Interviewer: The starting design is an 82-residue minibinder against a DUF4298 domain-containing protein from Burkholderiaceae.

Target: MRAVDILERAKTAARDHLEYARFVRESEMLHDNDAQDEQQKSAYDACWFELEIVNALALSEWESAGNPSDWAAAWNERYREDAEELIANLCEILRQKKQ

Starting binder: SLFRALLRLSPEEQERIAREKYDELRPEEQALFEEFLEALAIAQATGDPDDRARARAIFRRMFRINGELFAVLVIATYVPPQ

Here is the predicted structure of the unmutated complex.
Amino acid sequence: MRAVDILERAKTAARDHLEYARFVRESEMLHDNDAQDEQQKSAYDACWFELEIVNALALSEWESAGNPSDWAAAWNERYREDAEELIANLCEILRQKKQ
Amino acid sequence: SLFRALLRLSPEEQERIAREKYDELRPEEQALFEEFLEALAIAQATGDPDDRARARAIFRRMFRINGELFAVLVIATYVPPQ
């Protein structure tokens, strides 16, 4: 996925657990032309791993609950704040520039 | 949240918690975690998409089996403290 697409999708990625899961899946592989260097790529991959930990926890709980169609309260109470923080960190890494 | 609380702990406290949580795993879960460690090391060394996919599949299986305990273990093992 291109960095510009990640930054745009990030604006609504924490809206619910399914949008977040989609964002995490689609942001795993940064396009080769968008990584500025190996340090930025390494930082991106490490941050992305934290996003995936939250994703795995939320999906596991949702599946254990029987895949309820309305899971907004659980998502907002237990996961959304962490997801928003991690998405912001991921975006900050993408916005970094070298001189 | 538990995620944020773990990140505020010292490296020594994280290591103690990781050891404690590993010991709480059933033997088959311990074996699964060890399989994950190996698959992740291979994926990091090769950068191969197939190796990454294998590591991710094991990771998701761990979380389906015992997500709360594996989450603590993974965070304490791989996420640097703040």
């Amino acid at each position: 996925m291109r960095a510009v697409d990640i930054l745009e999708r990030a604006k609504t990625a924490a809206r619910d657990h399914l949008e977040y899961a989609r964002f995490v899946r689609e942001s795993e592989m940064l396009h080769d032309n968008d990584a500025q260097d190996e340090q930025q790529k390494s930082a991106y991959d490490a941050c992305w791993f934290e996003l995936e930990i939250v994703n795995a926890l939320a999906l596991s709980e949702w599946e254990s609950a029987g895949n309820p169609s309305d899971w907004a309260a659980a998502w907002n109470e237990r996961y959304r704040e962490d997801a928003e923080e991690l998405i912001a960190n991921l975006c900050e890494i993408l916005r970094q520039k070298k001189q | 949240s538990l995620f944020r609380a773990l990140l505020r702990l010292s490296p020594e406290e994280q290591e103690r918690i990781a050891r404690e949580k590993y010991d709480e795993l059933r033997p088959e879960e311990q074996a699964l975690f060890e399989e994950f460690l190996e698959a992740l090391a291979i994926a990091q060394a090769t950068g191969d998409p197939d190796d990454r996919a294998r590591a991710r599949a094991i990771f998701r299986r761990m979380f389906r089996i015992n997500g709360e305990l594996f989450a603590v273990l993974v965070i304490a093992t791989y996420v640097p403290p703040q």

How does it sit?

Designer: Binder helices 3, 4 and 5 cover a hydrophobic stretch of target helix comprising F49, I53, A56 and L57. Helix 1 faces acidic target residues, including E50, E81, D82 and E85. None of these binders has been made or tested; structures and binding effects alike are predictions.

Interviewer: The first step is L7K, in helix 1, where leucine only grazes target E50. How does it affect affinity?

Designer: Predicted affinity increases, and this variant becomes the incumbent, the design that later mutations build on. Lysine forms a salt bridge with target E50, probably helping because it gives the carboxylate a charged partner, which leucine cannot.

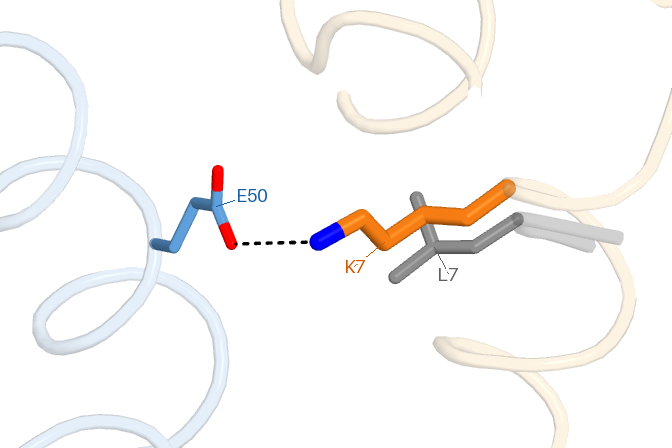
L7K beside target E50, with the old side chain gray, the new one orange and target residues blue. Only one of the repeated predictions is pictured each time, with dashes for its possible hydrogen bonds; the discussion ignores those that don't recur across predictions.

Interviewer: Binder F59, in helix 4, rests against target F49, E52, I53 and A56. What does F59Y do to binding?

Designer: It greatly weakens predicted binding, so phenylalanine stays. The variant has no reliable pose from which to read contacts. Tyrosine's extra hydroxyl may crowd this largely hydrophobic patch, or be buried without a hydrogen-bond partner.

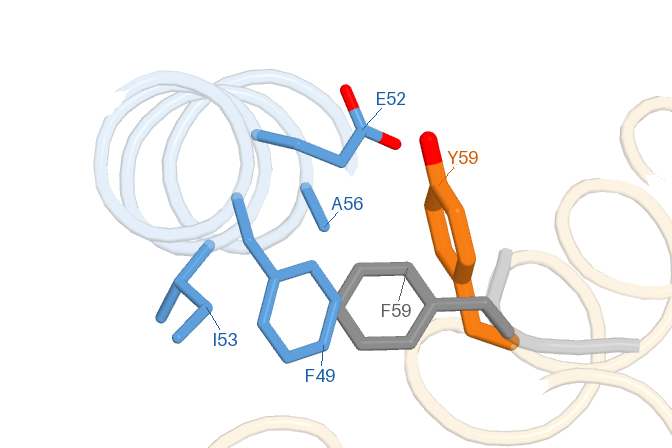
F59Y laid onto the incumbent's pose, with target F49, E52, I53 and A56.

Interviewer: In helix 4, R60 skims target E52, A56, L59 and E63. Will R60M let the binder engage more strongly?

Designer: No, about as strongly in the prediction, so arginine stays. Methionine settles against target A56. Elsewhere, gains such as a salt bridge from binder R64 to target E63 may offset losses such as the backbone hydrogen bond between binder F63 and target S60.

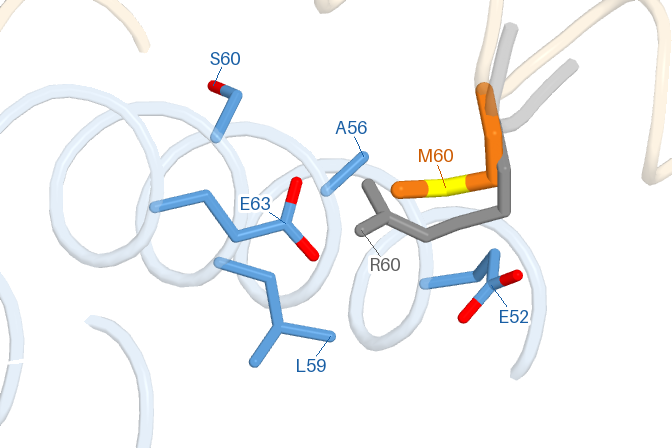
R60M with target E52, A56, L59, S60 and E63.

Interviewer: L40, in binder helix 3, has no consistent target contact. Give me a call on L40H: keep, cut, or indifferent?

Designer: Keep; modelled binding improves, and H40 joins K7 in the incumbent. Histidine lies against target F49. It plausibly extends the cover over that ring while being polar enough to tolerate water.

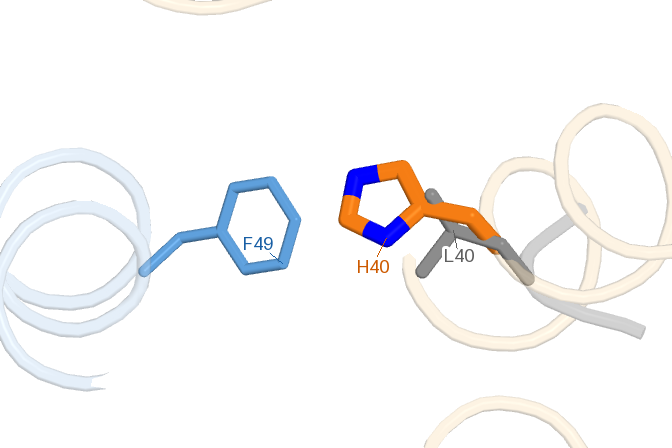
L40H with target F49.

Interviewer: S1, at the binder's N-terminus, hydrogen-bonds to target D82. Is the S1Q variant a better binder, a worse one, or equivalent?

Designer: A worse binder, as computed, so serine stays. Glutamine only brushes target R78, E81 and D82, although binder F3 gains contact with target I53. The short serine seems better placed to make the hydrogen bond.

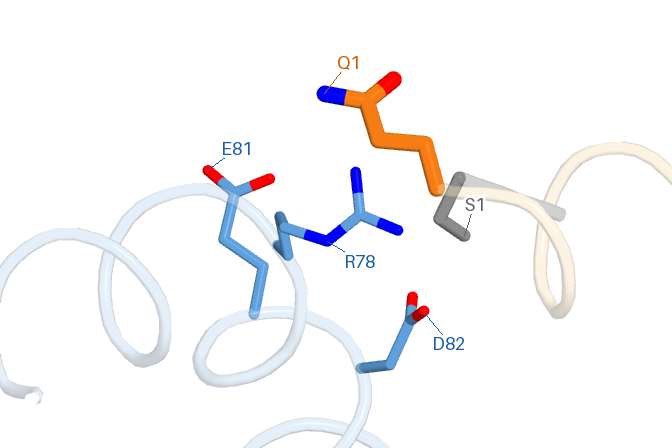
S1Q with target R78, E81 and D82.

Interviewer: Binder R52, in helix 4, leans on target M29 and lies near the like charge of target K41. Any binding penalty from R52F?

Designer: Yes, a predicted penalty, and the mutation is dropped. Phenylalanine still meets target M29 and removes the like-charge pairing, but binder H40 loses target F49. A rigid aromatic ring here may shift how the binder sits.

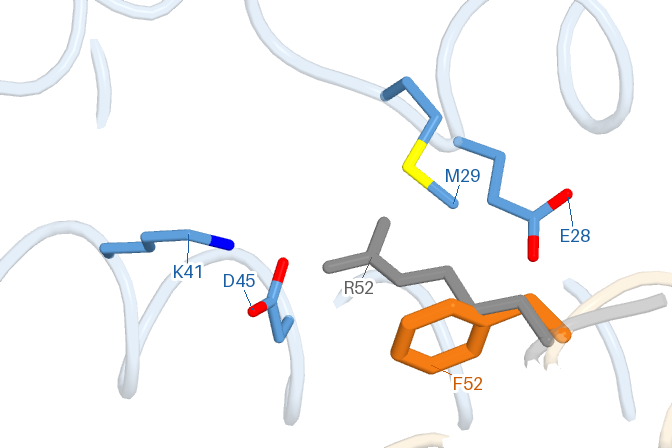
R52F with target E28, M29, K41 and D45.

Interviewer: R52K replaces that same arginine beside target M29 and K41. Evaluate its effect on affinity.

Designer: No discernible effect on predicted affinity, so the incumbent stands. Lysine keeps target M29 and forms a salt bridge with target D45, while binder P49 also reaches that methionine. The bridge may only repay the cost of taking water from its charges.

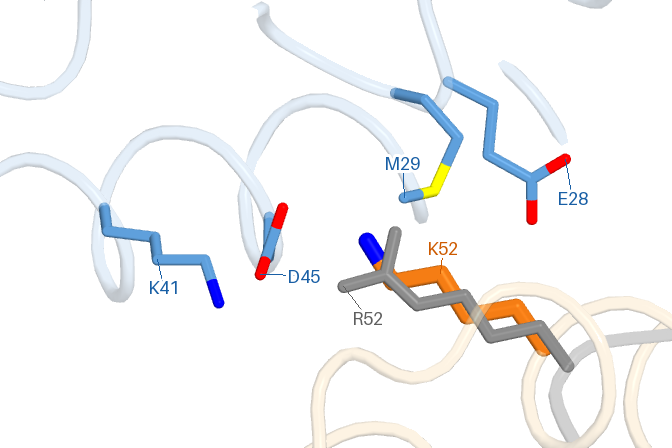
R52K with target E28, M29, K41 and D45.

Interviewer: And what does R52V do, putting a short branched residue where arginine meets target M29?

Designer: Nothing notable; computed binding holds steady, and arginine remains. Valine just grazes target E28, and binder R56 gains contact with target W48. Since valine is tolerated, phenylalanine's penalty more likely reflects its bulk or shape than the missing charge.

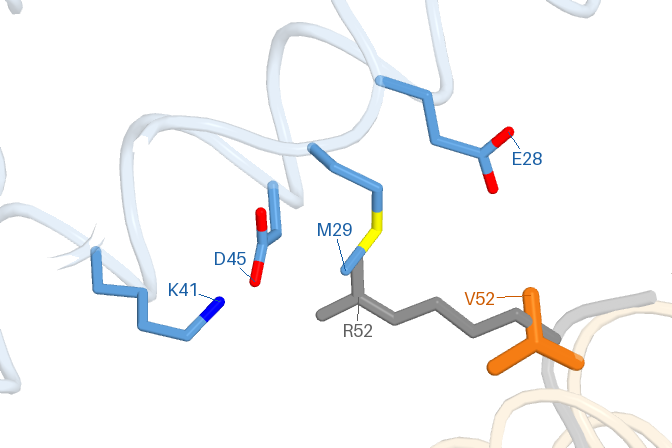
R52V with target E28, M29, K41 and D45.

Interviewer: P80, in the binder's tail loop, lightly touches target E50. Will P80Y make the binder engage more strongly?

Designer: No, less strongly, by prediction, so proline stays. Tyrosine finds no lasting partner, though binder F3 picks up target I53. Proline restricts the backbone, so replacing it may loosen the tail.

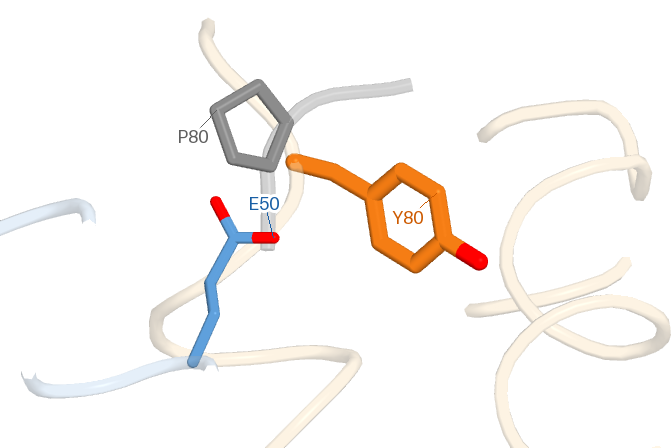
P80Y with target E50.

Interviewer: Back to binder F59, set against target F49, E52, I53 and A56. Your call on F59M: keep, cut, or indifferent?

Designer: Keep; predicted binding improves, and M59 enters the incumbent. Methionine contacts target F49, E52 and I53. Binder R56 gains target E52, while binder V74 loses target F49. Those exchanges alone don't explain the gain, but a flexible, nonpolar chain may fit a space that is tight for phenylalanine and worse for tyrosine.

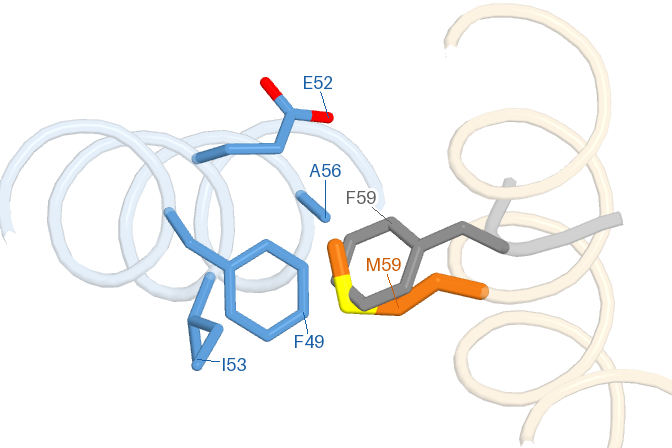
F59M with target F49, E52, I53 and A56.

Interviewer: V79, in the binder's tail, sits against target E50. Evaluate V79N: better, worse, or equivalent?

Designer: Worse in the model, so valine stays. Asparagine hardly reaches target E50, and binder R52 loses target M29. Valine probably suits the nonpolar stem of that glutamate better than a polar amide does.

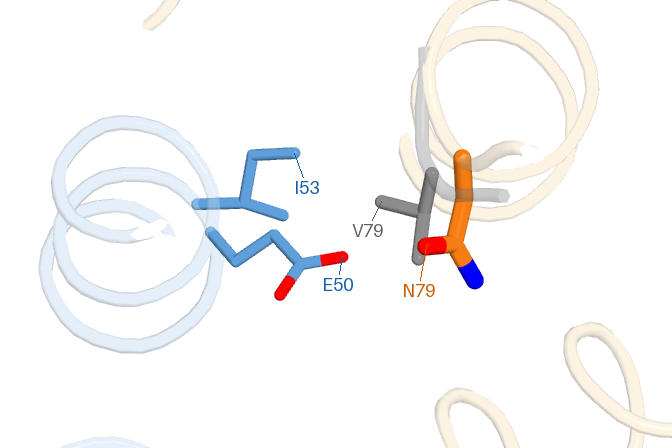
V79N with target E50 and I53.

Interviewer: Binder H40, in helix 3, currently contacts target F49. Any penalty from H40Q?

Designer: None predicted, and no bonus either, so histidine stays. Glutamine also meets target F49, although binder F36 loses that contact and binder R52 loses target M29. Apparently this position needs no ring, and another polar side chain of similar reach can serve.

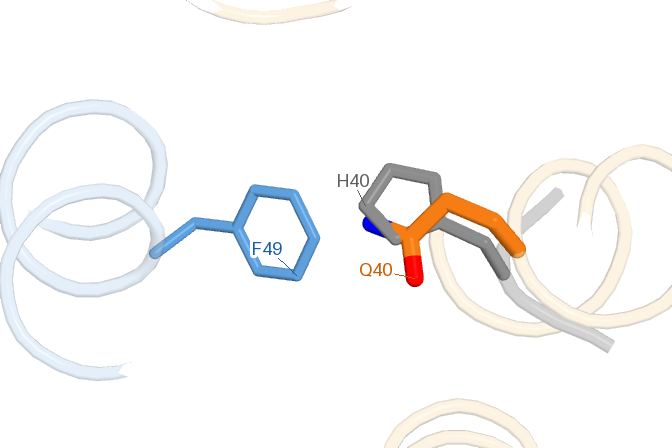
H40Q with target F49.

Interviewer: In binder helix 1, F3 nestles against target E50, V54 and L86. How does F3Y affect affinity?

Designer: Computed affinity shows no discernible change, and phenylalanine is retained. Tyrosine hydrogen-bonds to target E50 and contacts target V54, D82 and L86. Its hydroxyl finds a partner, but that bond may merely replace those it would make with water.

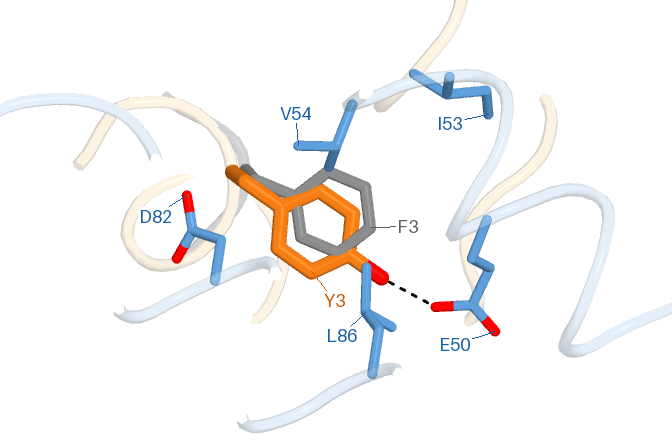
F3Y with target E50, I53, V54, D82 and L86.

Interviewer: In the incumbent, R60 of helix 4 now rests on target A56 and L59. What does R60H do to binding?

Designer: Predicted binding holds steady, and arginine stays. Histidine only skims those two residues. With methionine also neutral here, this contact probably contributes little.

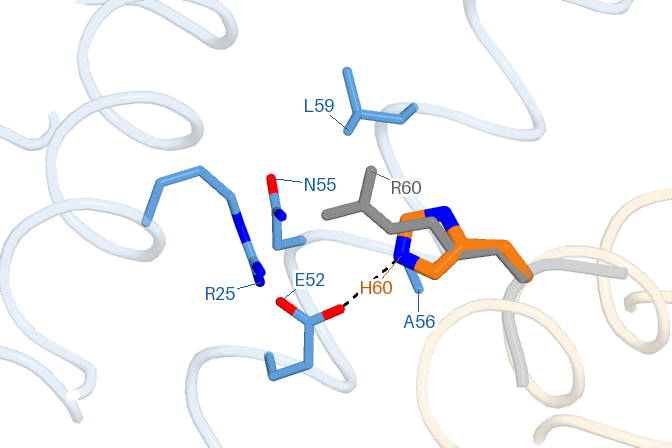
R60H with target R25, E52, N55, A56 and L59.

Interviewer: Binder P49, in helix 4, makes no stable target contact. Will P49A strengthen engagement?

Designer: No, it is expected to bind about as strongly, so the incumbent is unchanged. Alanine has no regular partner either, which suggests the target senses little of this swap.

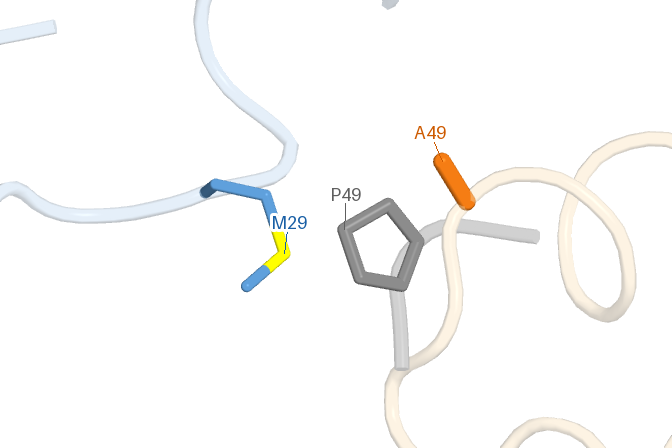
P49A with target M29.

Interviewer: R64, also in binder helix 4, brushes target S60 and E63. For the R64K step: keep, cut, or indifferent?

Designer: Indifferent; modelled binding is flat, and arginine remains. Lysine has the same charge and the same glancing contacts, so it likely offers the target nothing different.

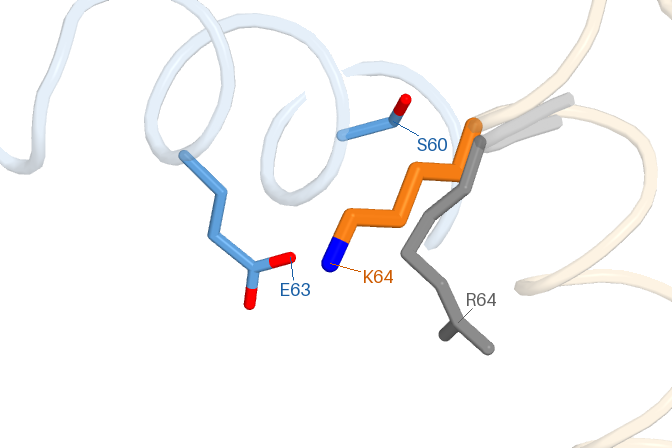
R64K with target S60 and E63.

Interviewer: Which design ranks highest overall?

Designer: The one carrying L7K, L40H and F59M. Its predicted binding is far better than the starting design's, and its interface is modelled with confidence.

Its sequence is: SLFRALKRLSPEEQERIAREKYDELRPEEQALFEEFLEAHAIAQATGDPDDRARARAIMRRMFRINGELFAVLVIATYVPPQ

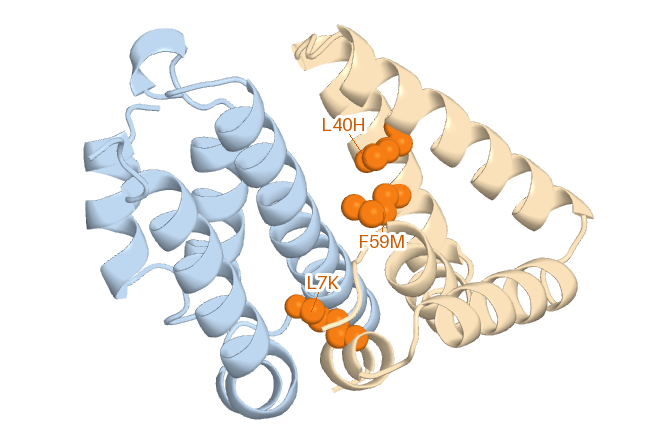
The final complex, with the target pale blue, the binder pale orange and the side chains from L7K, L40H and F59M as orange spheres.

Interviewer: So what does this target want from a binder?

Designer: The predictions favor close, mostly nonpolar cover of its hydrophobic stretch. Binder M59 spans target F49 and I53, and methionine is preferred to either aromatic tried there. Binder F36 and Y78 also meet target F49, helped by histidine or glutamine at position 40. Binder F63, A71, V74 and I75 cover the rest of the stretch, though no step probes them directly.

For the acidic patch, the predictions favor lysine at binder position 7, paired with target E50, and serine at position 1, bonded to target D82. Binder R4, never varied, bridges target E81, D82 and E85. Binder position 3 takes phenylalanine or tyrosine, and the tail does better with V79 and P80 left in place.

On the binder, the predictions argue most strongly against tyrosine at 59, and also against phenylalanine at 52, glutamine at 1, asparagine at 79 and tyrosine at 80. The swaps tried at 49, 60 and 64 make little difference, as do lysine and valine at 52, so even a new salt bridge does not guarantee better predicted binding.